The target was an ASCH domain-containing protein from Pseudomonadota.

Target sequence: MAVFFAKAISKDEASDAIVVSFGREWLKKIKEKEVSLVIRRRAPVKIEPRLMYMHFNYPYGAICARAKIESLEKISLNTALENAEQLSLTKEEISQYFGVLDDIYCYKVSGIVFSKKPITTSEFNSRLKYHPPQSFIVLSIKATIVLNEMWADVAAKAELYRD

Starting antibody Fv, with heavy (HC) and light (LC) chains each numbered sequentially: VH: EVQLVQSGAEVKKPGSSVKVSCKASGYIFRGYDINWVRQAPGQGLEWMGEIKTYDGETFYAQKFQGRVTITADKSTSTAYMELSSLRSEDTAVYYCARPNIVLAFLGALVYWGQGTTVTVSS VL: DIQMTQSPSSLSASVGDRVTITCRISENIKNYLAWYQQKPGKAPKLLIYAASKLADGVPSRFSGSGSGTDFTLTISSLQPEDFATYYCQHGRKTPLTFGQGTKLEIK

Co-folded model of the target and the binder:
Amino acid sequence: MAVFFAKAISKDEASDAIVVSFGREWLKKIKEKEVSLVIRRRAPVKIEPRLMYMHFNYPYGAICARAKIESLEKISLNTALENAEQLSLTKEEISQYFGVLDDIYCYKVSGIVFSKKPITTSEFNSRLKYHPPQSFIVLSIKATIVLNEMWADVAAKAELYRD
Amino acid sequence: EVQLVQSGAEVKKPGSSVKVSCKASGYIFRGYDINWVRQAPGQGLEWMGEIKTYDGETFYAQKFQGRVTITADKSTSTAYMELSSLRSEDTAVYYCARPNIVLAFLGALVYWGQGTTVTVSS
Amino acid sequence: DIQMTQSPSSLSASVGDRVTITCRISENIKNYLAWYQQKPGKAPKLLIYAASKLADGVPSRFSGSGSGTDFTLTISSLQPEDFATYYCQHGRKTPLTFGQGTKLEIK
Repeated sequence: MAVFFAKAISKDEASDAIVVSFGREWLKKIKEKEVSLVIRRRAPVKIEPRLMYMHFNYPYGAICARAKIESLEKISLNTALENAEQLSLTKEEISQYFGVLDDIYCYKVSGIVFSKKPITTSEFNSRLKYHPPQSFIVLSIKATIVLNEMWADVAAKAELYRD
Repeated sequence: EVQLVQSGAEVKKPGSSVKVSCKASGYIFRGYDINWVRQAPGQGLEWMGEIKTYDGETFYAQKFQGRVTITADKSTSTAYMELSSLRSEDTAVYYCARPNIVLAFLGALVYWGQGTTVTVSS
Repeated sequence: DIQMTQSPSSLSASVGDRVTITCRISENIKNYLAWYQQKPGKAPKLLIYAASKLADGVPSRFSGSGSGTDFTLTISSLQPEDFATYYCQHGRKTPLTFGQGTKLEIK
């Protein structure tokens, strides 16, 4: 006899928080300019992300910011190239990163908050067995709870970096 | 691929109300301005209003203020336009439309529904 | 409200012709102008946004120019499928408004 399985929410289930990796130059760029659009080759397909933790690559190797995700949509390479300034990129940067791809995933983000202290990979590993993503990672509910707690300890007040 | 599919044609009497639905499919619905544009027979395009689906803020053309209500249901990815106190002059095709994520600040409408014909007659 | 005036209101042209349609606006809207094509019984289709940028899938014979208050849509070599009504639209602020339309007919 087949047994009916009732699904329960566990701490290992995917949450609506993601970590997205950025090159080193983006920390300064985001601090100096109101960035609202973030483009990537890939995006989550099974969940609707609502919170983006922003990881900055070497030399930082750390989460230094987070933002609310307002929306996520595919755009064409042509749309990206024609609107490079609004994406805070050059046409050359878009061409080099996305090549001949026809579709690009675009996040609209808001309310970027910078941490007072970075949350480093070693701090992650002291609490969770996570590695920095190559592009993005969807956090489990357990990992989100832990990261939210670490974030509360290090968040700068929003007023410092919007300008 | 983003698609906007509208509810079917309606025949209404003067003084009644009509509620047209616009269901979005494709990637994520919740972040974009849904605009409503109508076109009377043989006439041009007329913008009625918009809703910002992020926070639900609405903006209406003055001509429709007080008669139009635009709403959205994020759980079903559906926007609605309700027009009350219908007159024969409200006979038109009603479109929903939205920008893509990059073009929202320009107000350029990329995706259009198929249109809903509303006929107001005695 | 921002007033938008298209010229001409209608136009007859032959396949292969160069066609120019203008849109004049009552105040400076920078480059917040879009052009749409509409065929009978169909929804409008975005052709040009930001005054001069070509929308996806639009043939390169379409181009837009202008800024501020005077804008132009050009079709460099008219094709049979280009016979339609054309609308300009500003997105500078709410309310959005459309021009009255230009009907392009085959001669």

Nothing was measured in the lab; every structure and outcome was computed.

The first step paired HC N100T and F105R in CDR-H3. Asn100 had grazed target Glu73 and Thr79, and Phe105 had packed against target Gln86. Modelled with the target, the variant seemed a far weaker binder. No reliable pose emerged to show which swap was responsible, and the starting design remained the incumbent.

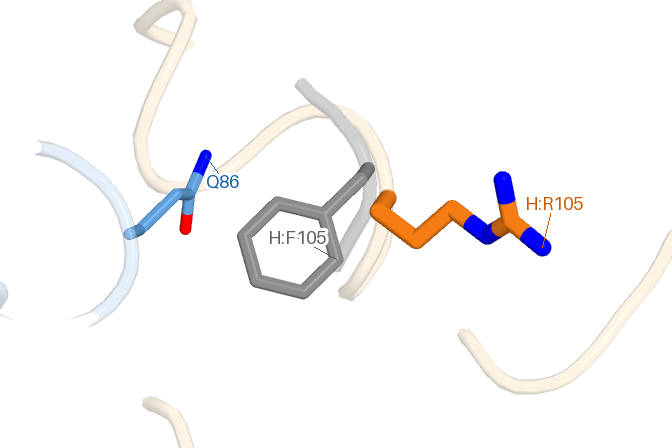
HC F105R overlaid on the earlier pose near target Gln86, with the old side chain gray, the new orange and the target blue. Dashes in these pictures mark polar contacts in a single prediction; the description keeps to bonds found in a majority of the models.

HC Y32T replaced a CDR-H1 tyrosine that packed against and hydrogen-bonded to target Ser71. The swap was predicted to favor binding and was kept. Thr32 only brushed target Ser71 and Glu73, so the contacts did not explain the gain; a smaller side chain may have let the loop settle better.

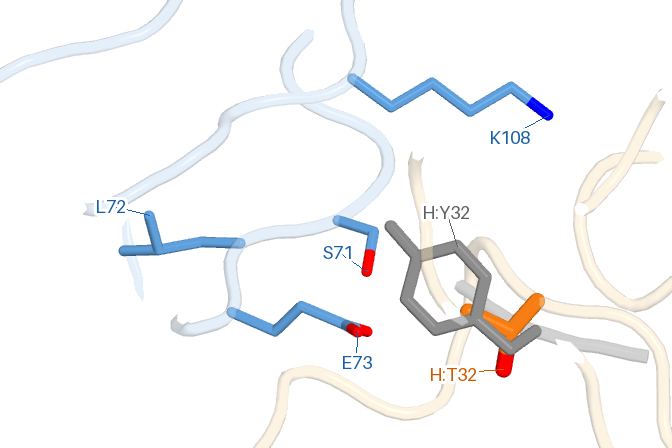
HC Y32T with target Ser71, Leu72, Glu73 and Lys108.

HC Y54R changed a CDR-H2 residue resting against target Glu70. The modelled interface became neither stronger nor weaker, and the incumbent stayed. Arg54 formed a salt bridge with Glu70, perhaps worth no more than the aromatic packing it replaced.

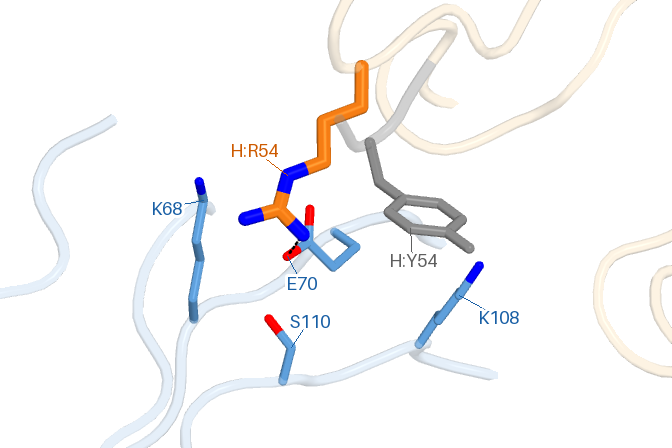
HC Y54R with target Lys68, Glu70, Lys108 and Ser110.

The next step combined HC Y54R, again opposite target Glu70, with HC R98K, where the CDR-H3 arginine formed a salt bridge with target Glu73. Compared with the incumbent, this binder showed a gain in predicted affinity, and both swaps were kept. Lys98 preserved the bridge, and Arg54 paired with Glu70 despite lying near target Lys68. HC Val2 gained packing on Glu73, and HC Ile101 on target Leu72. Since Y54R alone had been neutral, the benefit probably came from the lysine or the combination.

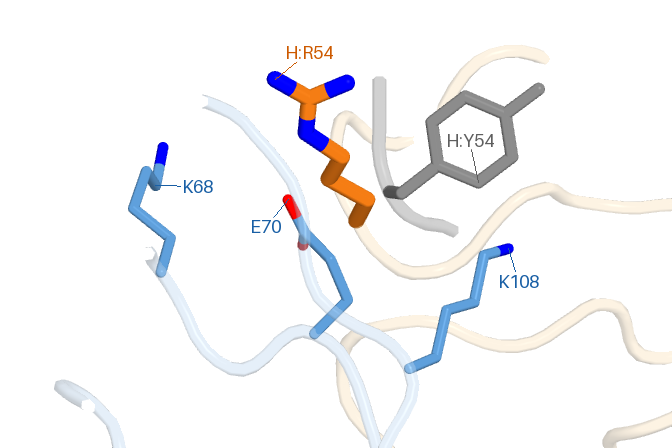
HC Y54R with target Lys68, Glu70 and Lys108.

HC Y27F, I28M and T32S came with LC Y49W. In CDR-H1, Tyr27 had packed on target Glu73, Ile28 had lain against target Glu48, Pro49, Ser71 and Leu72, and Thr32 had skimmed Ser71. Framework LC Tyr49 had hydrogen-bonded to target Asn83. The modelled variant appeared a weaker binder and was dropped. Phe27 made only glancing contact, Ser32 made nothing lasting, and Met28 kept a backbone hydrogen bond to Leu72 but lost one to Ser71. Trp49 packed on target Glu82 and Asn83 without hydrogen bonding. These losses may have outweighed a new salt bridge from LC Lys53 to Glu82.

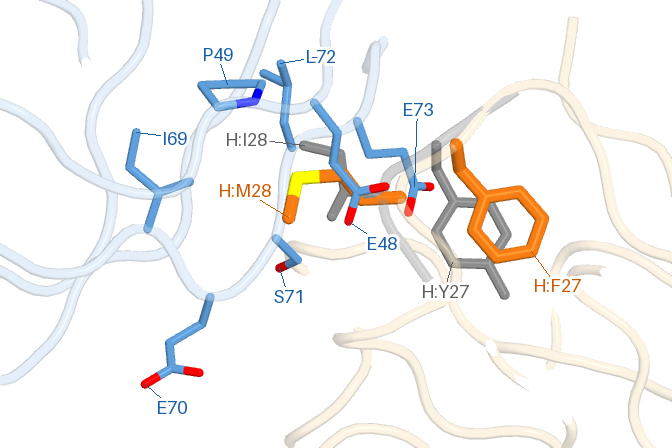
HC I28M and Y27F with target Glu48, Pro49 and Ile69 through Glu73.

HC I28T, G31D, R54Y and F105H followed. Ile28 had gripped target Ser71 and Leu72, Gly31 had lain lightly against target Glu70, Ser71 and Lys108, Arg54 had paired with Glu70, and Phe105 had packed on target Gln86. The set was computed to be highly unfavorable for binding and was discarded. Thr28 and His105 hardly reached the target, and Tyr54 made no lasting contact. Asp31 put a negative charge beside Glu70 just as the arginine was removed, so repulsion plausibly compounded the lost packing.

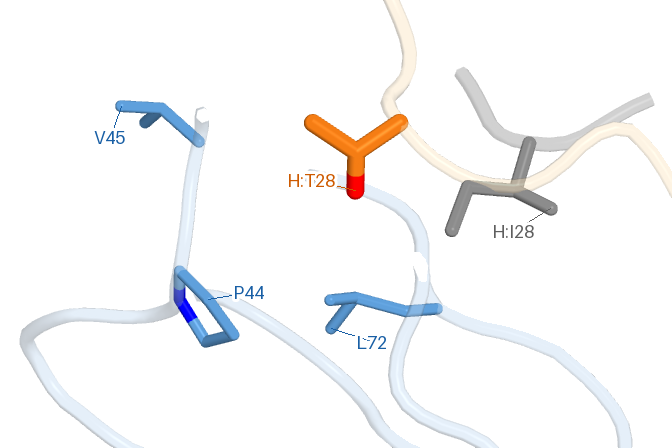
HC I28T with target Pro44, Val45 and Leu72, the old binder overlaid on the new pose.

HC I101N was paired with LC D56N. Ile101, in CDR-H3, had packed against target Ser71 through Glu73 and Cys106 through Lys108, with a backbone hydrogen bond to Glu73. Asp56, in CDR-L2, had hydrogen-bonded to target Ser76. The predicted interface became much weaker, and the incumbent stood. The variant had no dependable pose. A polar amide probably suited the isoleucine's closely packed site poorly, although neither swap was tried alone.

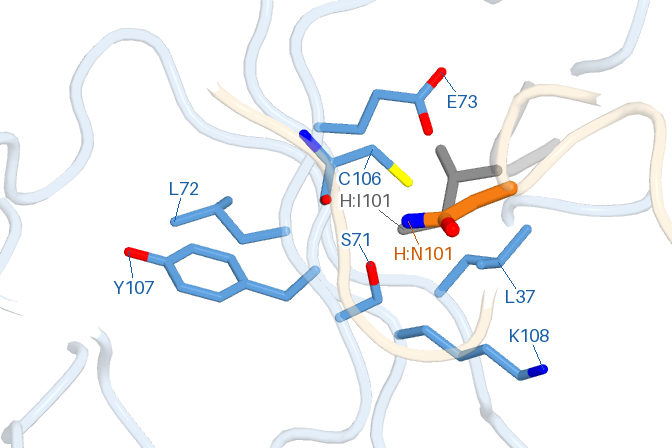
HC I101N overlaid on the earlier pose, with target Leu37, Ser71 through Glu73 and Cys106 through Lys108.

HC F105Y added a hydroxyl to the ring lying against target Gln86. Predicted affinity was essentially unchanged from the incumbent, which was retained. Tyr105 packed on the same glutamine, suggesting that the hydroxyl added little, while HC Ile101 lost its packing on target Leu72.

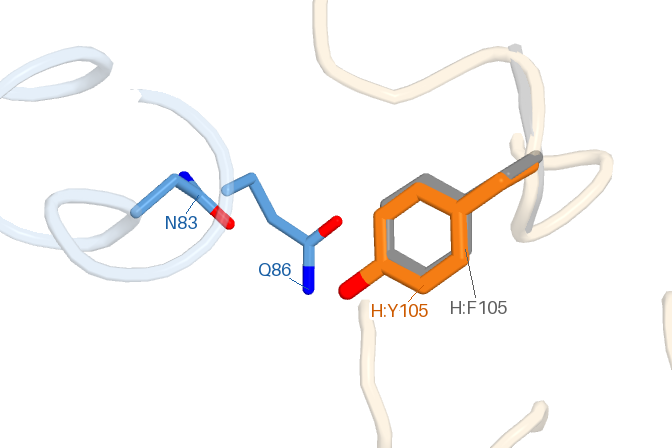
HC F105Y with target Asn83 and Gln86.

HC F29R, F105Y and L106I came with LC A55H. Of the old residues, only Phe105 had made steady contact, with target Gln86. In the modelled complex the variant looked a stronger binder, and it became the incumbent. Arg29, in CDR-H1, hydrogen-bonded to the backbone of target Val45 and Ile47, packed on target Glu48 and Leu72, and made a main-chain hydrogen bond with Leu72. The loop shifted: HC Tyr27 left target Glu73 for target Ala43 and Pro44, while HC Ile28 left Glu48. Tyr105 stayed on Gln86, Ile106 made no steady contact, and His55 grazed target Asn78. Arginine can donate hydrogen bonds to several backbone carbonyls, making F29R the likeliest contributor, though it was not isolated.

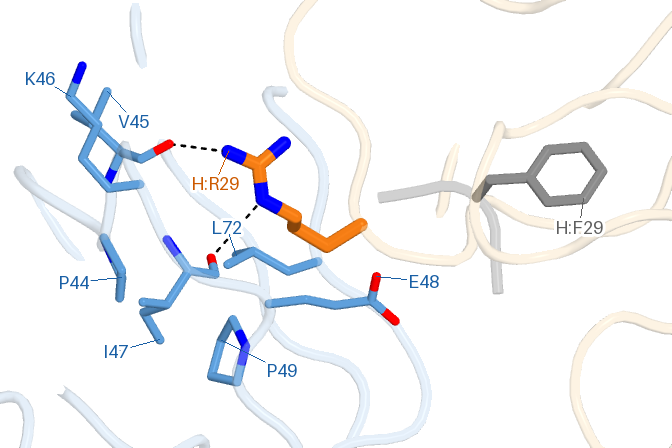
HC F29R with target Pro44 through Pro49 and Leu72, the old binder overlaid on the new pose.

HC I28K altered a residue that now only skimmed target Leu72 and Glu73. The swap was predicted to be unfavorable for binding and was not kept. Lys28 brushed Leu72 without forming a salt bridge. HC Tyr27 lost packing on target Ala43 and Pro44, and HC Arg30 on target Ser71, suggesting that the isoleucine had helped position its neighbors.

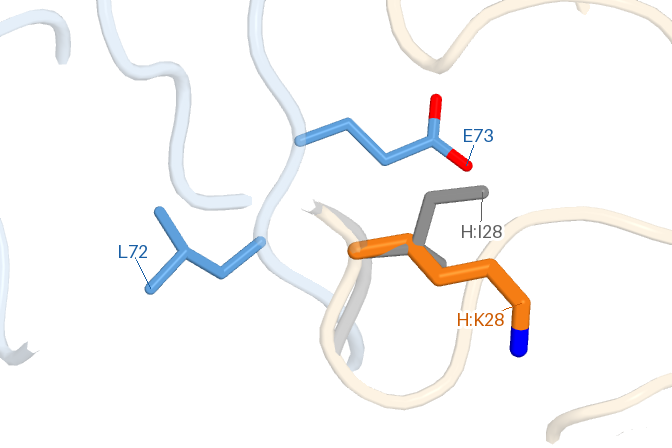
HC I28K with target Leu72 and Glu73.

HC V102R and Y105S changed CDR-H3. Val102 had packed on target Ile75, Thr79 and Asn83, its backbone hydrogen-bonding to target Gln86, against which Tyr105 rested. The computed interface became far weaker, and both swaps were dropped. No trustworthy pose remained. Arginine may have been too long and polar for the valine's niche, and serine too short to reach Gln86.

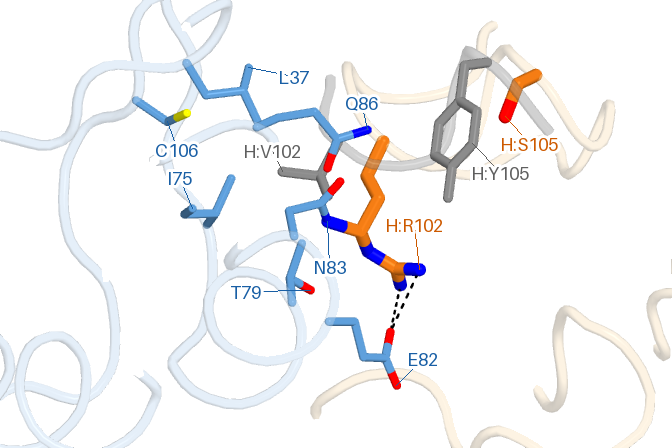
HC V102R and Y105S with target Leu37, Ile75, Thr79, Glu82, Asn83, Gln86 and Cys106.

HC R30S, G31K and I101V were combined with LC Y49M. Arg30 had formed a salt bridge with target Glu48 and hydrogen bonds to the backbone of target Pro49, Ile69 and Glu70. Gly31 had grazed target Ser71 and Glu73, Ile101 had occupied its site beside target Cys106, and LC Tyr49 had hydrogen-bonded to target Asn83. Relative to the incumbent, the binder lost predicted affinity and was set aside. Ser30 bonded to Glu73 instead, Lys31 packed on Glu70 and Ser71, and Met49 on target Glu82. Val101 lost target Ser71, Tyr107 and Lys108, and HC Tyr27 left target Ala43 and Pro44. The new contacts apparently could not repay these losses.

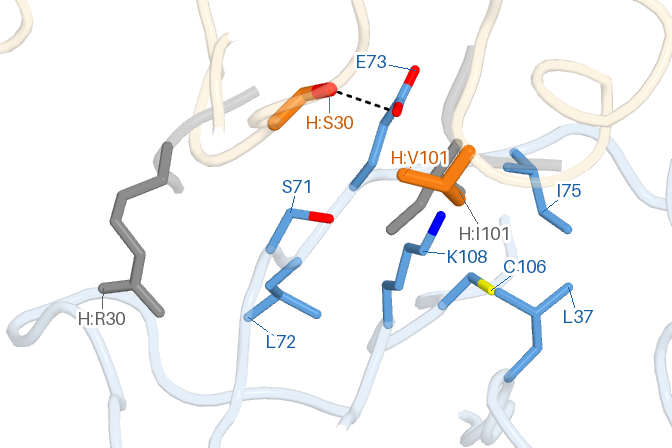
HC I101V and R30S with target Leu37, Ser71 through Glu73, Ile75, Cys106 and Lys108.

HC D33N removed a charge from a CDR-H1 residue with no steady target contact. The modelled variant seemed no different as a binder, and the incumbent remained. Asn33 also stayed clear of the target, which probably explained the indifference.

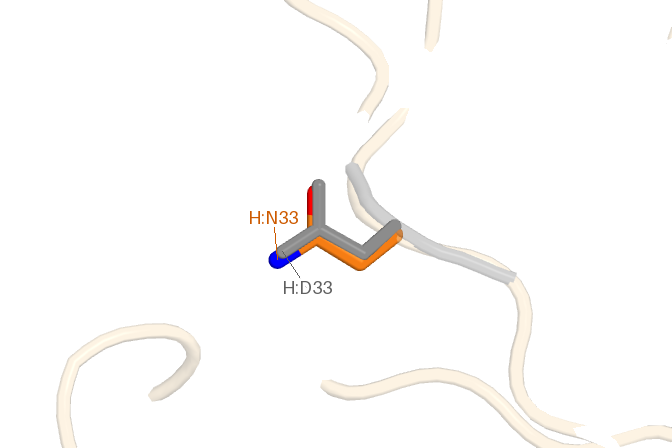
HC D33N, with no target residue near enough to draw.

HC T32R was paired with LC K53Y. Thr32 by now hydrogen-bonded to target Glu73 through both side chain and backbone, and Lys53, in CDR-L2, bonded to the backbone of target Glu82. The pair was predicted to be very unfavorable for binding and was rejected. No credible pose was found. Arginine may have crowded the threonine's site, but the loss of the lysine could equally have mattered.

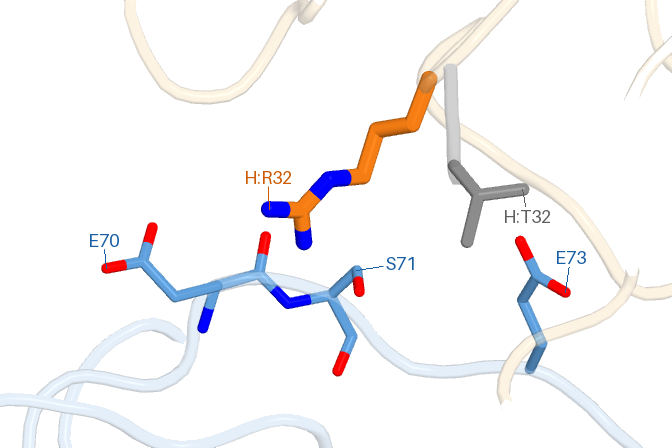
HC T32R overlaid on the earlier pose, with target Glu70, Ser71 and Glu73.

The best design carried HC F29R, Y32T, Y54R, R98K, F105Y and L106I with LC A55H, and was predicted to bind far better than the start.

Its sequence: VH: EVQLVQSGAEVKKPGSSVKVSCKASGYIRRGTDINWVRQAPGQGLEWMGEIKTRDGETFYAQKFQGRVTITADKSTSTAYMELSSLRSEDTAVYYCAKPNIVLAYIGALVYWGQGTTVTVSS VL: DIQMTQSPSSLSASVGDRVTITCRISENIKNYLAWYQQKPGKAPKLLIYAASKLHDGVPSRFSGSGSGTDFTLTISSLQPEDFATYYCQHGRKTPLTFGQGTKLEIK

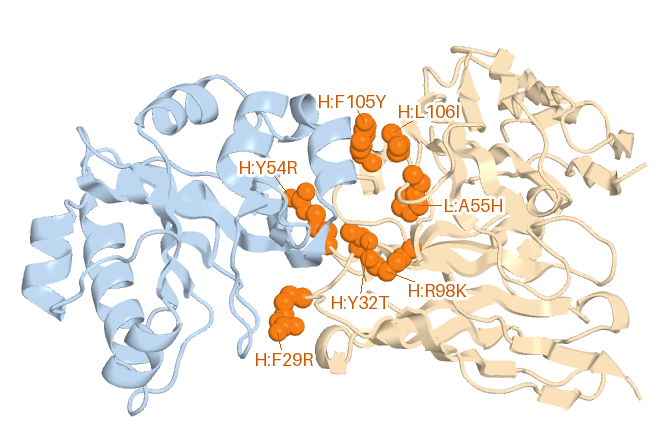
The final complex, with the target pale blue, the binder pale orange and the changed side chains as orange spheres.

The predictions favored a binder that followed the target strand from Ile69 to Lys74 and met its acidic residues with positive charges: HC Arg54 at Glu70 and HC Lys98 at Glu73, along with HC Arg30 at the neighboring loop's Glu48. HC Arg29 and Tyr27 reached that loop's backbone, apparently supported by Ile28, while a small threonine suited HC position 32. In CDR-H3, the models favored branched hydrophobic side chains at 101 and 102, and phenylalanine or tyrosine at 105 against target Gln86. LC Tyr49, Lys53 and Asp56 supplied hydrogen bonds from target Ser76 to Asn83.

The predictions argued against lysine at HC 28 and, less directly because those swaps came in groups, against an acid facing target Glu70, arginine at HC 32, shortening HC Arg30, and polar or charged replacements at HC 101, 102 and 105.